Side-chain replacements in a minibinder against a bacterial putative pre-16S rRNA nuclease

The target, a putative pre-16S rRNA nuclease: MKLLGIDYGSKRVGIAFSDENGEFAIPKTVLNFSKNLLKEVIDLAKEKDIKEIVMGESKNYNGEANTILKESLKFKTELEKEGYIVHLEPEFMTSANAERFQGKNDMIDASAAALILQSFLDKRNVKR

The starting binder, 83 residues long: PSEEERREALAEQLLGDLVDAARAVSRAASSQAEKRRVYKAFVEIVKGIYQMNLEQLQELARRTKGLGPADRFKAMQEFVAAQ

Predicted structure:
């Protein structure tokens, strides 16, 4: 079953898909924050017949989590209202990995979504 | 089909080939650290494929034709690094 990964970032929203077997996360694209974001994500999910979504849950030690986290949780709720199963994946080890790519481009943000999704897939697949 | 449509179709085909190769290499890996290194290489190859023009994708397809999974993964990795 294919899954969709979302990096709900401060500037843009990274998107990744899994392969058909749910083994590998493939970075795909980025979306801009807009009033159409929910529809754009749902359209992508429908195109690939996806029913499960993985979102990153970013925690920082500043406690100022909080606009982004609150907005991401609202977005999760909106997706759940549309019938999607939405999982949160912790990002404990990725703050330093969010890291300094020298060339900034769309695939950097999509790669973060892929890492989030892959972390979820790795945990799910180990239990098998 | 337009040149861009042909590029996209070939990229999609090569991404499918890449996933199959990465799966085989990852399953053969002896540790989680090695599996993570395989995945990081996989992501870099995906990024490379998305940035290639049709001629580069055709050359990649030619160089990887008929290779078994491990050789294909290595060849794809080396080709992307050389671009």

The site on the target has two parts. A loop and strand carry acidic D19 and E23, the nonpolar run F24, A25, I26 and P27, and then K28. Beside them lies a helical surface that includes F101, M107, S111, A114, L115 and Q118. The binder faces the site with its first two helices.

All structures and outcomes here are computed predictions, untested by experiment. Each variant is made from, and compared with, the working design, meaning the best one so far.

In the starting binder, R23 on helix 1 forms salt bridges with target D19 and E23 and rests against F24. On binder helix 2, E44 has no lasting contact, and K47 grazes target M107 and S111. Is it true that R23->K, E44->R and K47->V together would leave binding unaffected? No, predicted binding rises greatly, and this becomes the working design.

K23 keeps the salt bridges, and V47 sits against target M107. R44 lies along target F101 and Q102 and hydrogen-bonds to the F101 backbone, while binder V43 also meets F101. Better coverage of the helical surface may explain the gain, though no single replacement can take the credit.

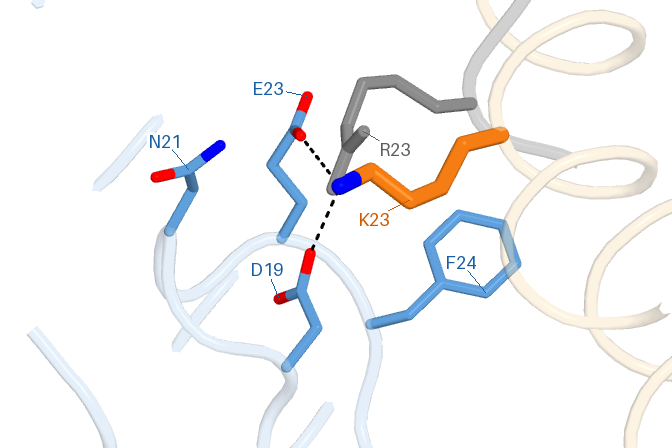
R23->K beside target D19, E23 and F24, with the old side chain gray, the new one orange and target residues blue. Throughout, dashed lines are the polar contacts of just the one model drawn; the description keeps to bonds found in a majority of the models.

Binder A22, K23 and F42 all touch target F24. K23 also holds its salt bridges, and F42, on helix 2, reaches target I26. Do A22->Y, K23->H and F42->V hurt or help? They hurt predicted binding badly and are dropped. Y22 and V42 still touch target F24, but V42 misses I26 and H23 has no stable partner. Binder S26 loses target F24, and binder R27 loses its salt bridge to target E23, suggesting a looser hold on the whole loop.

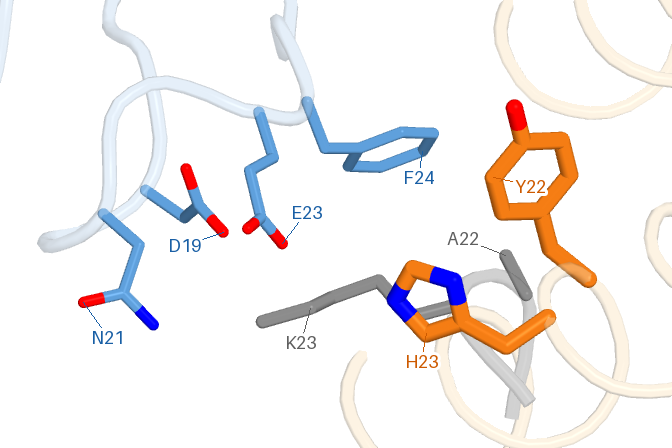
K23->H and A22->Y beside target D19, E23 and F24.

Binder Y39, on helix 2, lies against target F24, A25 and Q118 and hydrogen-bonds to the backbone of A25 and A114. Is Y39->R likely to be harmful when joined by A22->L and F42->W, both at positions touching target F24? Yes, it is predicted to be very harmful, and the working design stands. No reliable bound arrangement emerges. Added charge and bulk may disrupt the fit around target F24, but their effects cannot be separated.

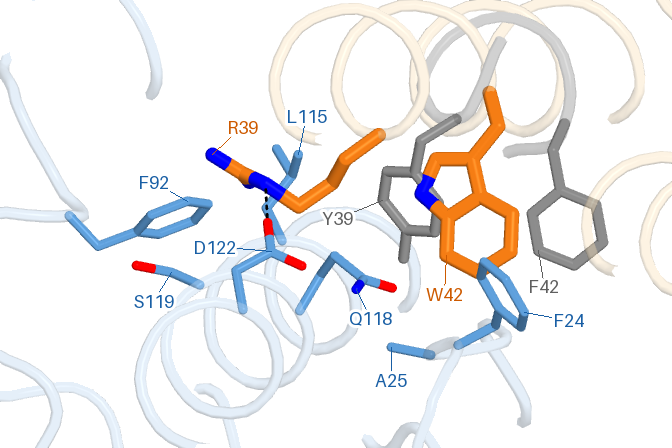
Y39->R and F42->W with target F24, A25, L115 and Q118.

Along binder helix 2, F42 touches target F24 and I26, V47 and Y50 touch target M107, and Y50 hydrogen-bonds to the target's P27 backbone. Would F42->L, V47->Q and Y50->W leave binding unaffected? No, modelled binding drops sharply, and the set is discarded. The binder cannot be placed with confidence, so a poorer nonpolar fit and the missing tyrosine hydroxyl are only possible causes.

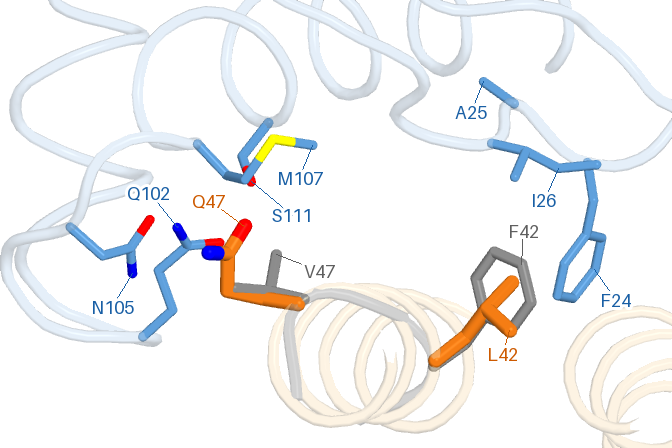
V47->Q and F42->L, laid onto the working design's pose, near target F24, I26, M107 and S111.

Binder K23 pairs with target D19 and E23, while binder Y39 and Y50 hydrogen-bond to the target's backbone. Do K23->I, Y39->H and Y50->L hurt or help? They hurt severely in the prediction and are not kept. There is no trustworthy complex to inspect, although isoleucine and leucine side chains cannot supply the polar bonds of those they replace.

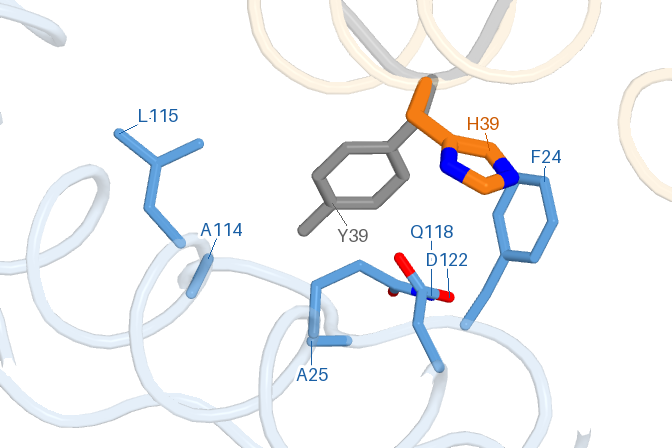
Y39->H, laid onto the working design's pose, near target F24, A25, A114 and Q118.

Binder V19, on helix 1, rests on target I26. Is V19->E likely to be harmful? Yes, binding is expected to weaken, so valine stays. The glutamate lies close to target D19, the binder shifts, and its K23 loses the salt bridge to target E23. Repulsion between the acids is the likely cause.

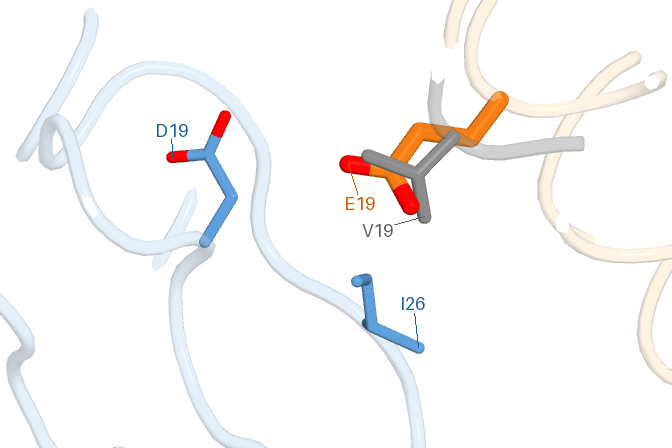
V19->E beside target D19 and I26.

Binder V43, on helix 2, touches target F101. Is it true that V43->W would make no difference? No, predicted binding falls steeply, and valine is retained. The binder's placement becomes uncertain, perhaps because tryptophan is too large for a space that suits valine.

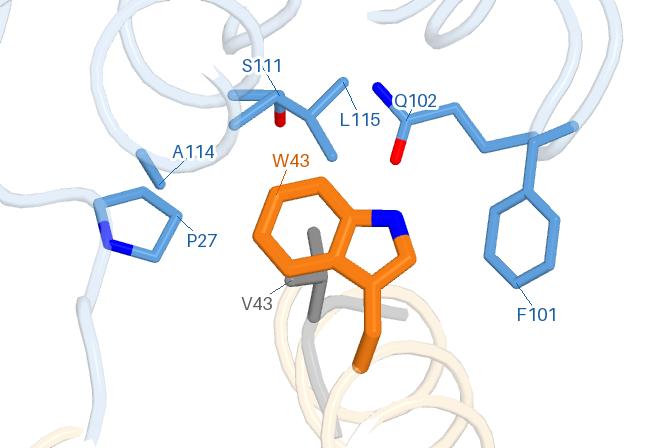
V43->W among target P27, F101, S111, A114 and L115.

The ring of binder F42 lies against target F24 and I26. Does F42->I alone hurt or help? It hurts computed binding greatly and is set aside. No dependable bound structure results. A shorter, branched side chain probably cannot fill the ring's space, even though it is also nonpolar.

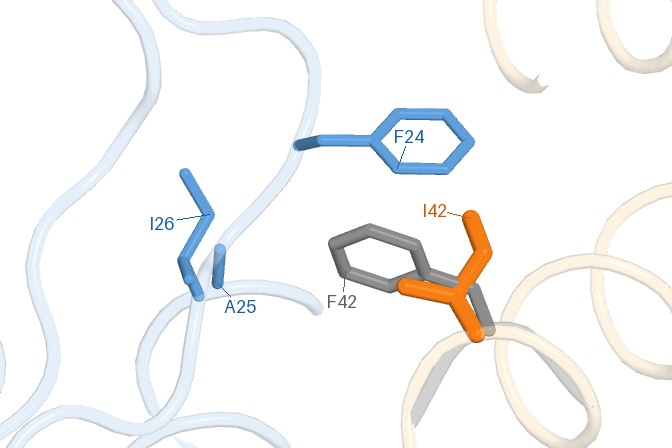
F42->I, laid onto the working design's pose, beside target F24, A25 and I26.

Binder Y39 bonds to the backbone of target A25 and A114, binder V47 touches target M107, and binder Y50 bonds to the backbone of target P27. Are Y39->F, V47->L and Y50->R likely to be harmful together? Yes, predicted binding weakens, and the working design is unchanged.

F39 stays nestled against the target without its hydrogen bonds, and L47 still meets target M107. R50 bonds to the target's P27 backbone, near the like charge of K28, and binder K40 gains a salt bridge to target E99. The lost hydrogen bonds may outweigh that gain, but this variant cannot assign the blame.

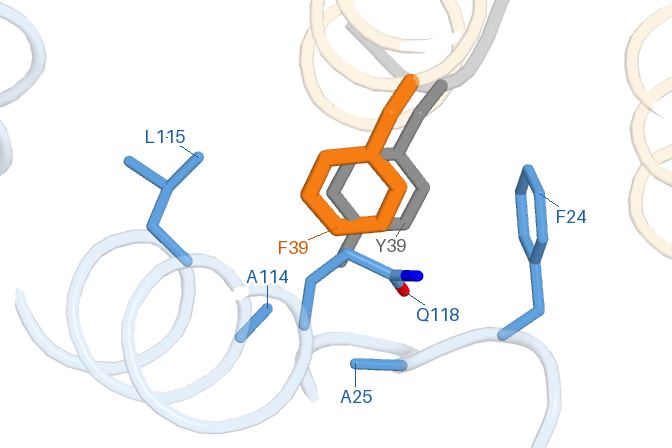
Y39->F among target F24, A25, A114, L115 and Q118.

Binder Y50 touches target M107 besides bonding to the P27 backbone. Would Y50->R by itself leave binding unaffected? No, modelled binding rises, and R50 enters the working design. Arginine hydrogen-bonds to the backbone of target P27 and K28 and lies along K28, which apparently more than pays for the nearby positive charge. The previous loss therefore probably involves the replacements at binder 39 or 47.

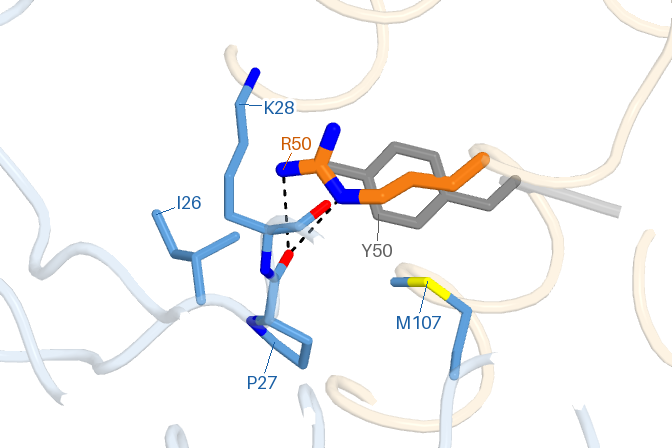
Y50->R beside target I26, P27, K28 and M107.

Binder V47 sits against target M107. Does V47->I hurt or help? Neither, as predicted binding is about the same, and valine stays. Isoleucine reaches target P27 as well as M107, so there seems to be room for an extra methyl group but little reward for it.

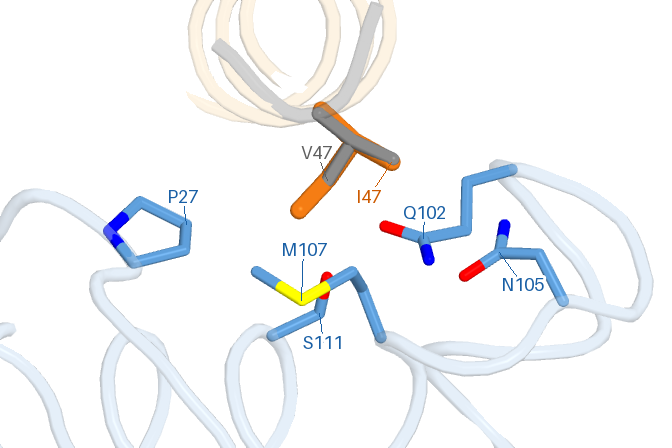
V47->I near target P27, M107 and S111.

Binder Q77, on helix 4, makes no lasting contact with the target. Is Q77->E likely to be harmful? No, it is predicted to be neutral, and it is not carried forward. Glutamate finds no steady partner either, as expected away from the interface.

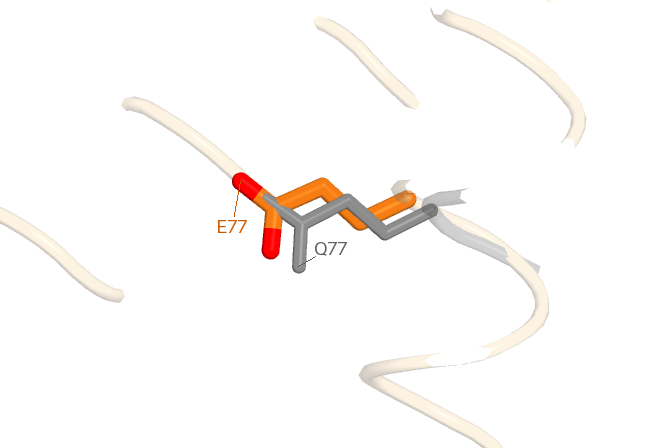
Q77->E, with no target residue close enough to draw.

Binder R50 bonds to the backbone of target P27 and K28, close to the charge of K28. Would an uncharged replacement, R50->L, leave binding unaffected? No, computed binding drops, so arginine remains. Leucine only brushes target P27, K28 and M107. Removing the like charge apparently does not make up for the lost reach and hydrogen bonds.

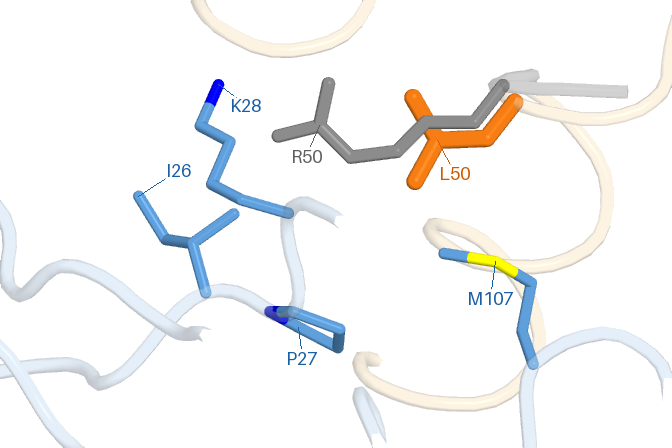
R50->L beside target I26, P27, K28 and M107.

Binder K40, on helix 2, leans on target F101. Does K40->L hurt or help? It helps predicted binding, and L40 joins the working design. Leucine keeps the F101 contact, while binder V47 gains target P27 and binder R50 and Q51 gain target M107. A nonpolar side chain probably suits the aromatic ring better and lets the helix settle along its length.

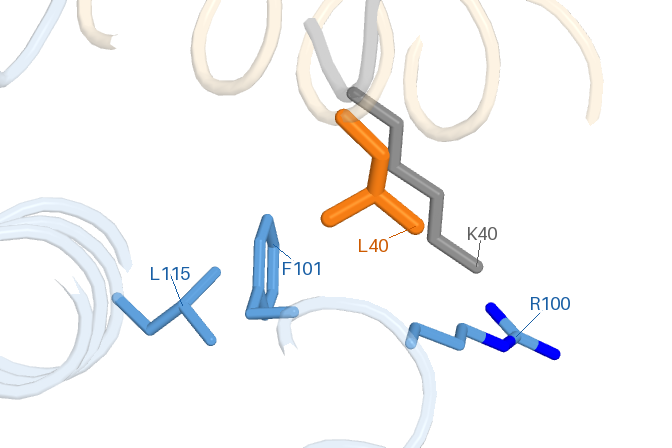
K40->L beside target R100, F101 and L115.

Binder R50 now bonds to the target's P27 backbone and lies against K28 and M107. Is R50->E, with a charge opposite to that of target K28, likely to be harmful? Yes, binding is expected to fall, and the replacement is dropped. Glutamate forms no salt bridge and merely skims target M107, while the contacts just gained by binder V47 and Q51 disappear. Reach and hydrogen-bond donation seem to matter more here than matching charges.

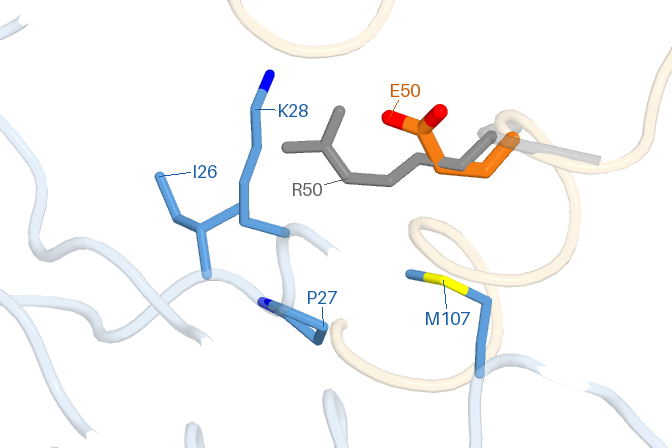
R50->E beside target I26, P27, K28 and M107.

Glutamine can donate a hydrogen bond, as binder R50 does to target P27. Is it true that R50->Q would leave binding unaffected? No, predicted binding declines, and arginine is kept. Glutamine scarcely meets target P27, K28 and M107, makes no backbone bond, and costs binder V47 and Q51 the same contacts. Like leucine and glutamate, it is probably too short.

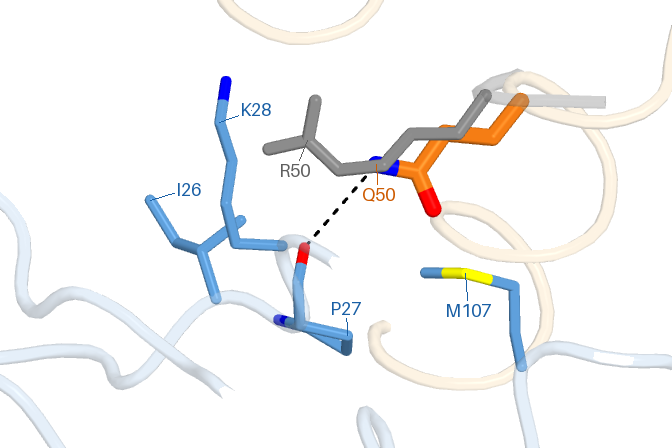
R50->Q beside target I26, P27, K28 and M107.

Binder F42 still covers target F24 and I26. Does F42->D hurt or help? It hurts modelled binding severely, and phenylalanine stays. No convincing complex is predicted. Aspartate would plausibly leave a gap and put a charge against a nonpolar surface.

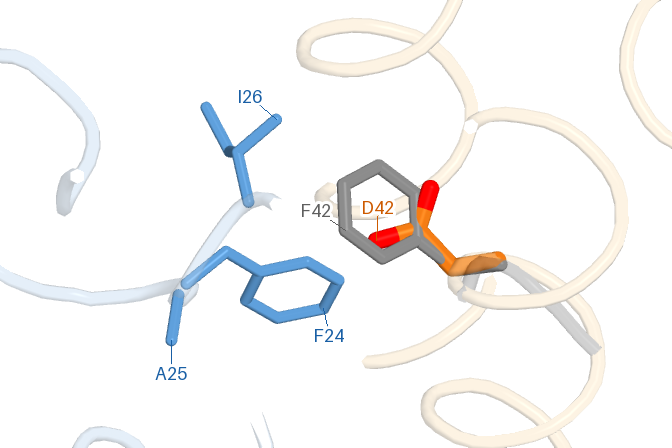
F42->D, laid onto the working design's pose, beside target F24, A25 and I26.

Binder Y39 rests on target F24, A25 and Q118, with its hydroxyl bonded to the backbone of A25 and A114. Is Y39->F alone likely to be harmful? Yes, predicted binding weakens, and tyrosine is retained. Phenylalanine keeps the ring contacts and also presses against target A114 and L115, but the hydrogen bonds vanish and binder R50 loses target M107. Since only the hydroxyl is removed, its bonds appear to be worth more than the added nonpolar contact.

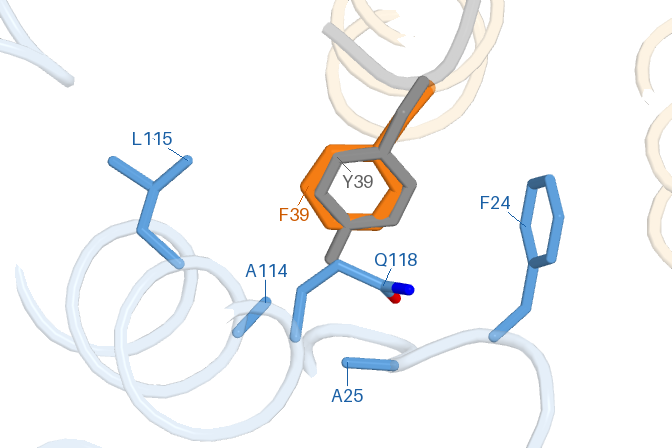
Y39->F as a single replacement among target F24, A25, A114, L115 and Q118.

The best design overall carries R23->K, K40->L, E44->R, K47->V and Y50->R. Its interface is modelled with confidence, and it is predicted to bind far better than the starting binder.

Its sequence: PSEEERREALAEQLLGDLVDAAKAVSRAASSQAEKRRVYLAFVRIVVGIRQMNLEQLQELARRTKGLGPADRFKAMQEFVAAQ

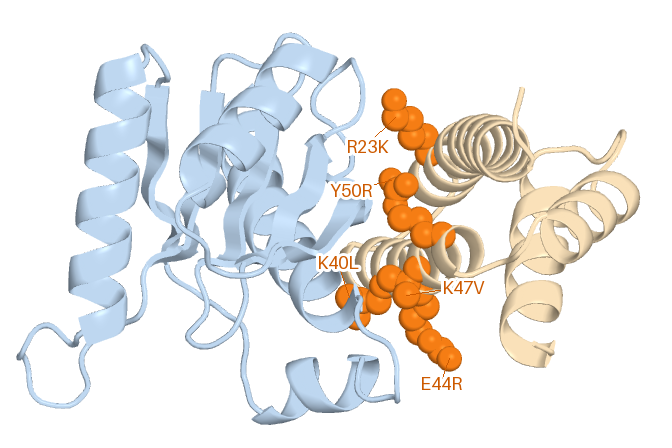
The whole final complex, with the target pale blue, the binder pale orange and the side chains that differ from the start as orange spheres.

Against this target, the predictions favor a binder whose helix 2 spans both parts of the site. They favor phenylalanine at binder 42 over target F24 and I26, and tyrosine at binder 39 to bond with the backbone of target A25 and A114. At binder 50 they favor a long hydrogen-bond donor that reaches the target's P27 backbone, with arginine ahead of tyrosine. Leucine does better than lysine at binder 40, against target F101. Compact nonpolar side chains at binder 43, 46 and 47 cover target I26, P27, F101 and M107, with isoleucine tolerated at 47. Binder R44 also meets target F101, though its own contribution is not isolated.

On helix 1, the favored design keeps V19 against target I26, small A22 and S26 against target F24, and positive K23 and R27 facing the target's acidic loop. The predictions argue against an acid at binder 19, a tryptophan at 43, shorter side chains at 50, and the loss of either the ring at 42 or the hydroxyl at 39.